# Fitting a helical minibinder to a MarR-type domain

A surface rich in charged and polar side chains is hard to grip, because those groups are already well served by water. A binder has to repay that lost hydration with well-placed partners while finding some nonpolar surface to cover. The target posing this problem is an HTH marR-type domain-containing protein from Candidatus Thorarchaeota, possibly just one domain of it.

Target sequence: MVMMMSSVSEIILRTQQEPSCMVIMSEEITELQKNILRLILADNRRPNAIASILRRRNFACNQNDIVQALLDLEKRNLVEKLTTKAWTAKENAEDYID

Starting binder, 67 residues: PSKEEIRRRLERRFRRLTRRYKFAYRKIQKYRRMGPGAAGLAEFYEKRDDAIGDVMDVIINMLFALN

In silico complex, binder last:
């Protein structure tokens, strides 16, 4: 039985998914990013508002964490800016939160 | 006035602003889908959305400062 939780788990993120190593690049979004997508798929939001909601749900994050996560999501073509400060999710983002 | 009362007042104002923010957001999407002829209307609501959001950000900061 392949153990995904081997020690050093250095392989957990990579080796257990070796055939899908390149696919990992499209599935390497963090839990924070998944929660961000869930929020903005429902409605557009600004980073400060996103941080406020997630902190009330006991996630340890601040506005800078949200901005960084959004920039990474933008590079993956999963979000875009609606205004100078508000972000919205693209249609394909739904594939990453189920 | 107690911290709890101040917090409740700020949260009520935030909820009212949230409704206006969502309204502007829907208008942006509506007019963008209508094409270039409605670009001016979309821009109007983009500016309104940003202005409302700026006030909401101030309220968020005030709520955090209350501890």
């Amino acid at each position: 039985m392949v153990m995904m939780m081997s020690s050093v788990s250095e392989i957990i993120l990579r080796t257990q998914q070796e055939p899908s190593c390149m696919v990992i690049m499209s599935e390497e979004i963090t839990e924070l990013q998944k929660n961000i997508l869930r929020l903005i798929l429902a409605d557009n939001r600004r980073p400060n508002a996103i941080a406020s909601i997630l902190r009330r749900r006991n996630f340890a994050c601040n506005q800078n964490d949200i901005v960084q996560a959004l920039l990474d999501l933008e590079k993956r073509n999963l979000v875009e800016k609606l205004t100078t400060k508000a972000w919205t999710a693209k249609e394909n983002a739904e594939d990453y939160i189920d | 006035p107690s911290k709890e009362e101040i917090r409740r007042r700020l949260e009520r104002r935030f909820r009212r602003l949230t409704r206006r923010y969502k309204f502007a957001y829907r208008k942006i999407q509506k007019y963008r889908r209508m094409g270039p002829g409605a670009a001016g209307l979309a821009e109007f609501y983009e500016k309104r959305d940003d202005a409302i959001g700026d006030v909401m950000d101030v309220i968020i900061n005030m709520l955090f400062a209350l501890n």

All structures and binding outcomes here come from calculation, not experiment. The starting binder has no reliably predicted position on the target. It is the first working design, and each trial mutates the current working design and is compared with it.

## Trial 1: Asp57His/Asn61Tyr/Leu63Gln

These mutations lie in the binder's helix 2, where the original residues have no assignable contacts. The variant ranks lower and is dropped. Its placement is also uncertain, so contacts cannot explain the result.

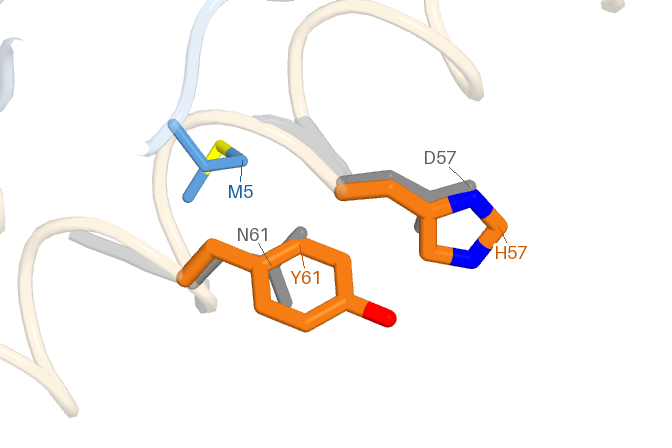
Asp57His and Asn61Tyr with target Met5, showing old side chains in gray, new ones in orange and target residues in blue. Throughout, dashed lines are the polar contacts of just the one model drawn; a bond that most other predictions lack is treated as absent in the text.

## Trial 2: Arg32Gln/Gly53Glu/Asp54Gly

Helix 1 gives up an arginine, while helix 2 effectively moves an acid back one position. None of the old residues has a known partner. This version scores below the working design, again without a dependable binding geometry to interpret.

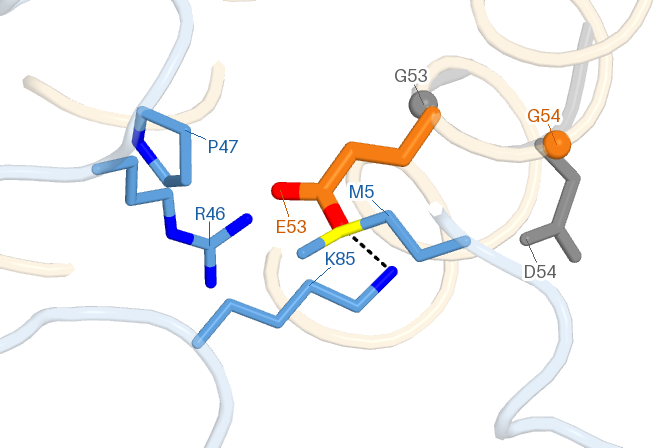
Gly53Glu and Asp54Gly with target Met5, Arg46, Pro47 and Lys85.

## Trial 3: Asp50Tyr

A large aromatic replaces a short helix 2 acid whose contacts are undefined. The model ranks the variant worse, and the starting sequence stays. The complex remains unresolved, leaving the cause open.

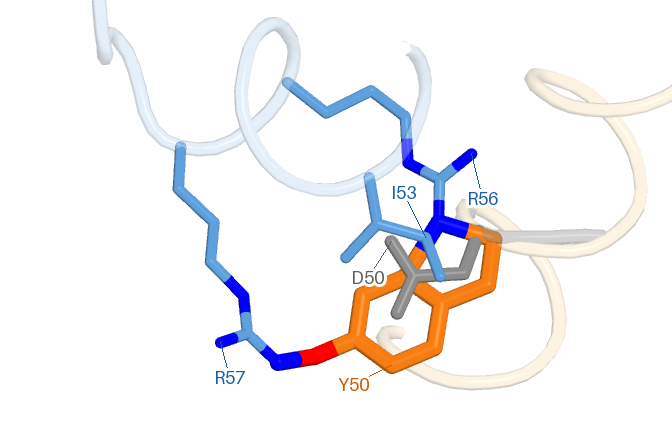
Asp50Tyr with target Ile53, Arg56 and Arg57.

## Trial 4: Lys22Arg/Phe23Tyr/Gln29Leu

All of these sit in helix 1, with no established contacts beforehand. The variant ranks higher and becomes the working design.

The model now places the binder with confidence. Binder Arg22 lies against target Asp43 and forms a salt bridge with it, Leu29 grazes target Leu82, and Tyr23 has no consistent partner. The charge pair may help orient the helix, but no single mutation can be credited.

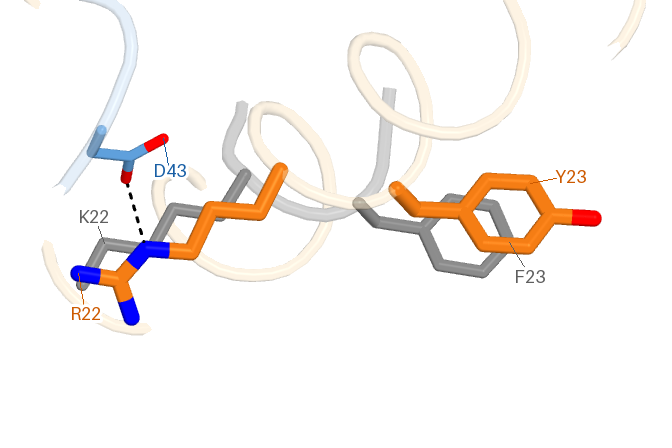
Lys22Arg and Phe23Tyr with target Asp43.

## Trial 5: Arg32Ser

Arg32, in binder helix 1, rests against target Leu82 and hydrogen-bonds to its backbone. With serine here, the binder is far less likely to bind, by the model, so arginine stays.

The variant has no reliable placement. Serine is probably too short to reach the target strand, and it lacks the hydrocarbon stem that arginine lays against the leucine.

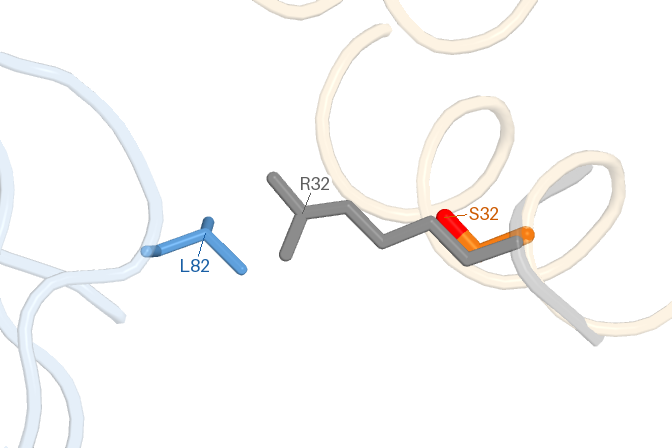
Arg32Ser with target Leu82.

## Trial 6: Asp49Leu/Asp50Glu

In helix 2, Asp49 contacts target Thr83. Its neighbor Asp50 makes a salt bridge and a backbone hydrogen bond with target Arg46, hydrogen-bonds to Thr83 and leans on Lys85. The double mutant scores far above the working design and replaces it.

Leu49 lightly contacts target Arg46, Leu82, Thr83 and Ala86. Glu50 keeps the salt bridge and the Thr83 hydrogen bond, lies along Thr83, Thr84 and Lys85, and bonds to the Lys85 backbone. The longer acid seems to fit this turn better, while leucine may avoid the cost of partly burying a charge. Their shares of the gain are unknown.

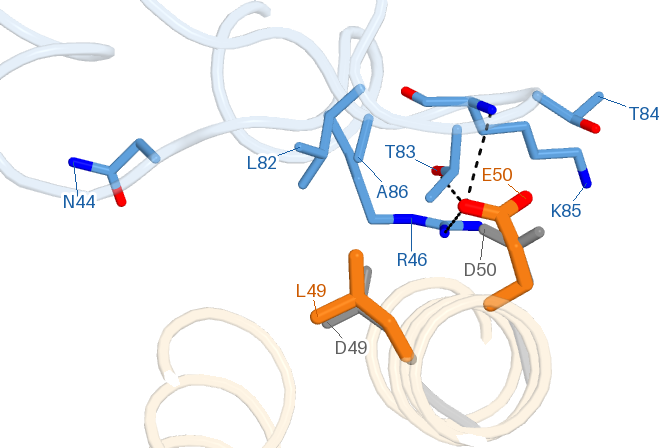
Asp49Leu and Asp50Glu with target Asn44, Arg46, Leu82, Thr83, Thr84, Lys85 and Ala86.

## Trial 7: Leu49Thr/Asp54Tyr

Binder Leu49 has the light contacts just described, and Asp54, further along helix 2, forms salt bridges with target Arg46 and Lys85. The variant ranks far lower and is discarded.

The model can no longer settle on a complex. Tyrosine cannot replace those charge pairs, and threonine is smaller and less helix-friendly than leucine, so either mutation could be responsible.

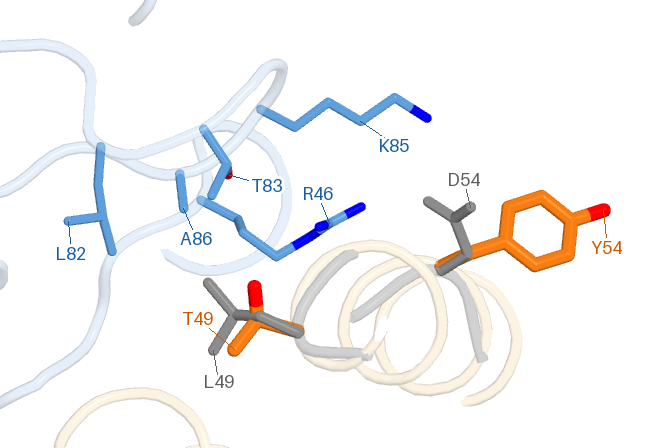
Leu49Thr and Asp54Tyr with target Arg46, Leu82, Thr83, Lys85 and Ala86.

## Trial 8: Glu50Tyr

Binder Glu50 links target Arg46 to the turn from Thr83 to Lys85. Tyrosine ranks far worse, and glutamate is retained.

No trustworthy arrangement emerges. A bulky neutral ring probably suits neither the positive charge nor the hydrogen-bonding groups here, which also fits the earlier result for Asp50Tyr.

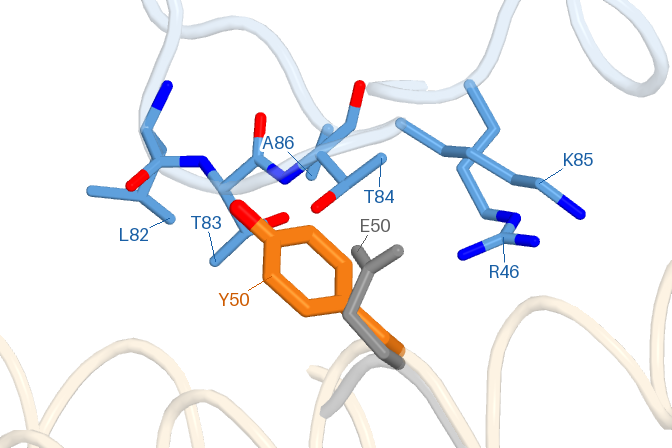
Glu50Tyr with target Arg46, Leu82, Thr83, Thr84, Lys85 and Ala86.

## Trial 9: Tyr25Glu/Glu50Asp

Tyr25, in helix 1, hydrogen-bonds to target Arg45 and Thr88 and lies against Arg45 and Leu82. Binder Glu50 spans target Arg46 and the turn, as before. The pair of mutations scores far below the working design and is set aside.

Glu25 contacts target Asn44 and Leu82 and hydrogen-bonds to the former, but its negative charge sits near target Asp43. Asp50 keeps the Arg46 salt bridge and Thr83 hydrogen bond while losing the rest of the turn. Repulsion and shorter reach may both contribute.

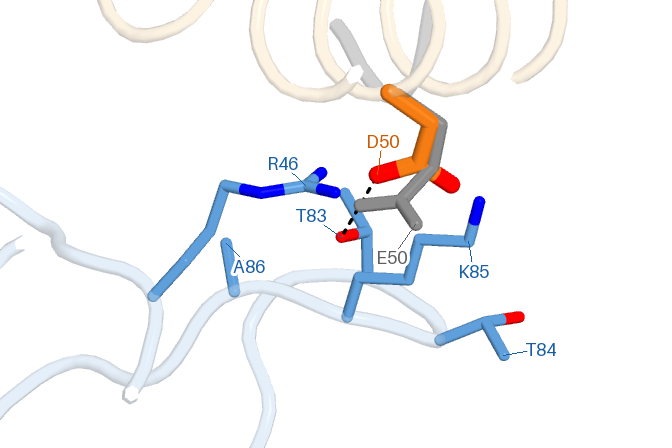
Glu50Asp with target Arg46, Thr83, Thr84, Lys85 and Ala86.

## Trial 10: Tyr25Phe/Arg32Lys/Asp57Glu

Binder Tyr25 contacts target Arg45, Leu82 and Thr88, and Arg32 bonds to the Leu82 backbone. Asp57, in helix 2, pairs with target Arg46 and touches Asn48. By the model, this variant is much less likely to bind, and the working design stands.

Its position on the target is uncertain. Each mutation is conservative, but together they remove a hydroxyl, replace a guanidinium group and lengthen an acid. Which of these matters is unresolved.

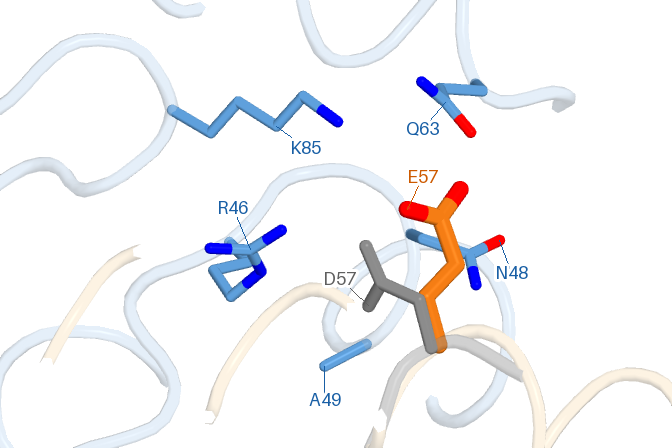
Asp57Glu with target Arg46, Asn48, Ala49, Gln63 and Lys85.

## Trial 11: Ile60Glu

Ile60, in helix 2, makes a nonpolar contact with target Ala49. Glutamate ranks higher and is carried forward.

Glu60 forms a salt bridge with target Arg46 and a hydrogen bond with Asn48, which plausibly outweigh the small hydrophobic contact. Elsewhere, binder Tyr21 gains a bond to the target's Lys85 backbone, and Arg32 pairs with target Glu80 and rests on Leu82. Binder Ile28 leaves Leu82, and Glu50 gives up its close fit against Thr83 and its bond to the Lys85 backbone.

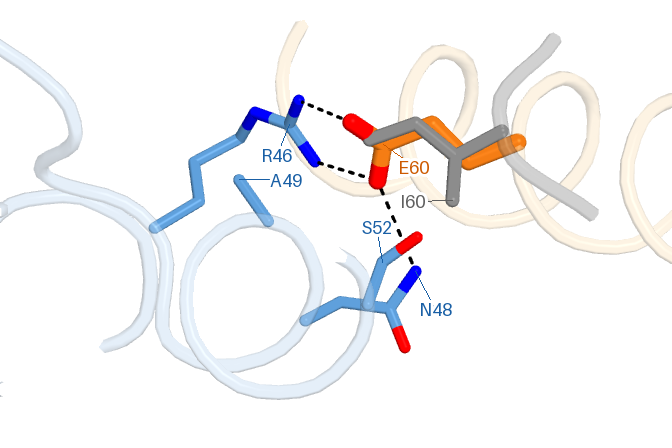
Ile60Glu with target Arg46, Asn48, Ala49 and Ser52.

## Trial 12: Phe14His

Phe14, in helix 1, only brushes target Arg46. The histidine variant ranks about level with the working design and is not adopted.

His14 makes the same marginal contact, suggesting a peripheral position. Binder Glu50 loses hydrogen bonds to target Thr83 and the Thr84 backbone at no evident cost.

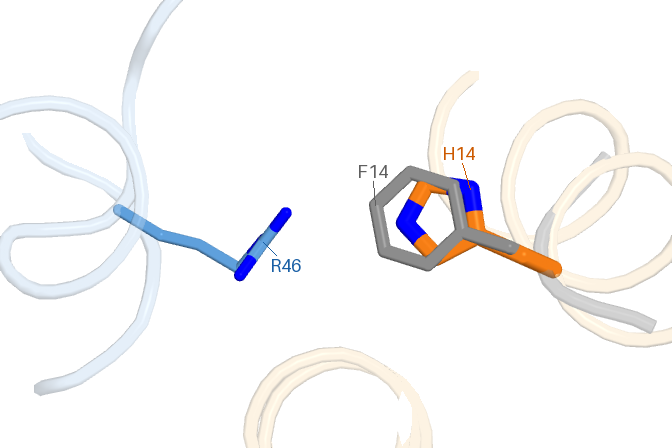
Phe14His with target Arg46.

## Trial 13: Glu46Gln/Glu60Gln

Helix 2 acids become amides of similar size. Binder Glu46 rests on target Thr83, while Glu60 engages target Arg46 and Asn48. The variant ranks far worse, so both glutamates stay.

Gln46 still touches Thr83. Gln60 hydrogen-bonds to target Arg46 and the Asn48 backbone but cannot form a salt bridge. Binder Tyr25 also shifts from target Arg45 and Thr88 toward Asn44. Lost charge attraction is a likely cause, though the mutations are not separated.

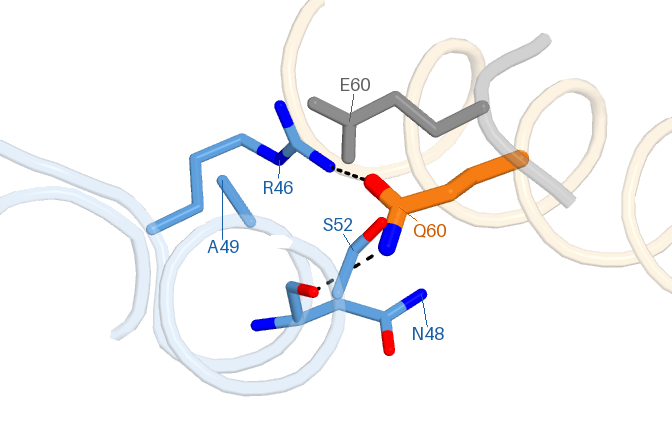
Glu60Gln with target Arg46, Asn48, Ala49 and Ser52.

## Trial 14: Leu29Thr/Glu46Ile

Binder Leu29 skims target Leu82, and binder Glu46 lies against Thr83. The ranking is essentially unchanged, as is the working design.

Thr29 has no persistent contact, and Ile46 keeps the one with Thr83. Some other contacts shift, including loss of binder Arg32's bond to the Leu82 backbone. Unless the mutations offset each other, binder position 46 needs no charge, which points toward position 60 in the previous trial.

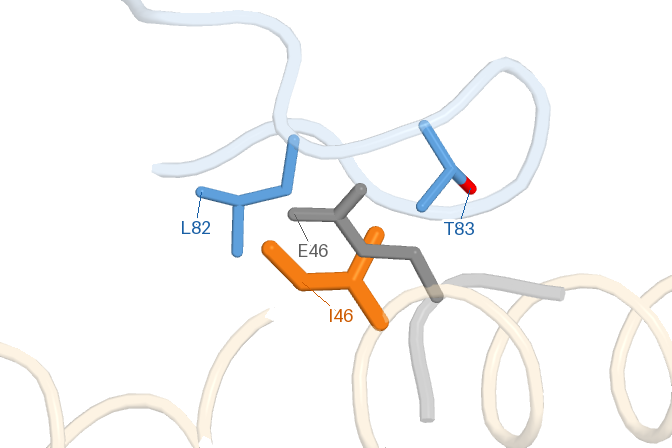
Glu46Ile with target Leu82 and Thr83.

## Trial 15: Gly53Asn/Asp54Tyr

In helix 2, Gly53 sits just within reach of target Arg46 and Lys85, and Asp54 forms a salt bridge with Lys85. This combination scores far below the working design and is dropped.

The binder loses its defined placement. Asparagine may crowd a space that glycine leaves open, and tyrosine removes a charge pair. Every variant lacking Asp54 has ranked lower, but always with other mutations present.

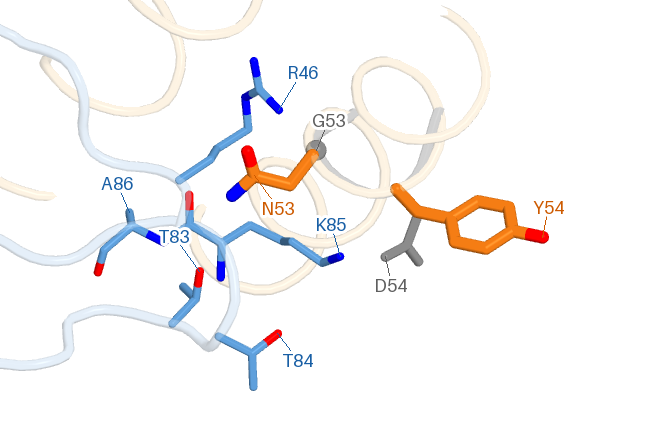
Gly53Asn and Asp54Tyr with target Arg46, Thr83, Thr84, Lys85 and Ala86.

## Trial 16: Tyr25Leu

Binder Tyr25 hydrogen-bonds to target Arg45 and Thr88 and covers parts of Arg45 and Leu82. Leucine scores about the same, and tyrosine stays.

Leu25 keeps only the contact with Arg45. Meanwhile, binder Asp57 gains a backbone hydrogen bond to target Asn48, and Glu50 trades its Thr83 hydrogen bond for simple contact. The tyrosine hydroxyl appears dispensable, so the drop with Phe25 more likely reflects its companion mutations.

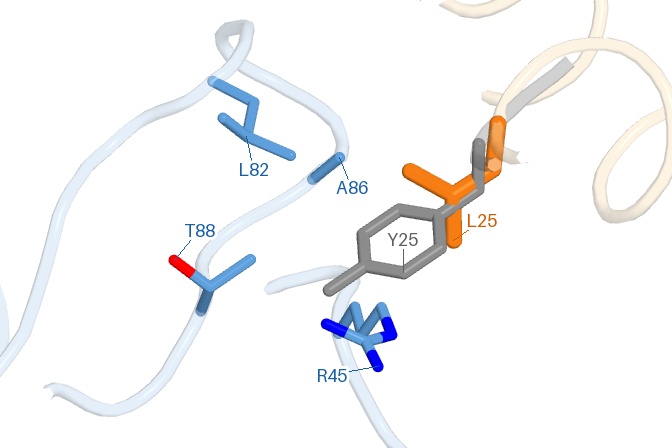
Tyr25Leu with target Arg45, Leu82, Ala86 and Thr88.

## The final design and what this target wants

The best design comes from trial 11 and carries Lys22Arg/Phe23Tyr/Gln29Leu/Asp49Leu/Asp50Glu/Ile60Glu. It ranks far above the start, with a confidently predicted interface.

Final binder: PSKEEIRRRLERRFRRLTRRYRYAYRKILKYRRMGPGAAGLAEFYEKRLEAIGDVMDVIENMLFALN

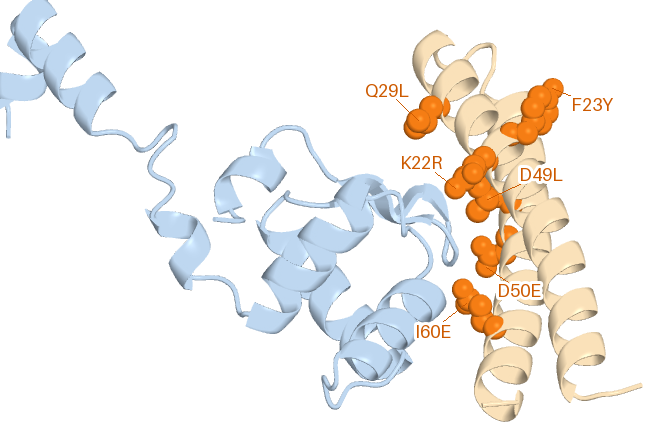
The final complex, with the target in pale blue, the binder in pale orange and side chains that differ from the start as orange spheres.

The predictions favor an acidic face on binder helix 2, set against the target's basic loops. Asp54 pairs with target Lys85, Asp57 with Arg46 and Lys85, and Glu60 with Arg46, while Glu50 hydrogen-bonds to Thr83 and Thr84. Binder Glu60 and Asn61 also bond to target Asn48. Single mutations support glutamate at positions 50 and 60, whereas the evidence for the aspartates comes from combinations. Nonpolar side chains lie alongside, with binder Leu49 against target Lys85 and Ala86, and Met56 against Arg46.

On helix 1, the model favors a long arginine at position 32, reaching target Glu80 and Leu82. Position 25 accepts tyrosine or leucine against target Arg45, and Tyr21, untested here, contacts target Arg46 and the Lys85 backbone. Binder positions 14, 29 and 46 appear more forgiving.

The clearest things to avoid, by these predictions, are serine at binder position 32 and tyrosine at 50. Neutralizing position 54 or 60, enlarging Gly53, or placing an acid at 25 near target Asp43 also looks unfavorable, although each is seen only together with other mutations.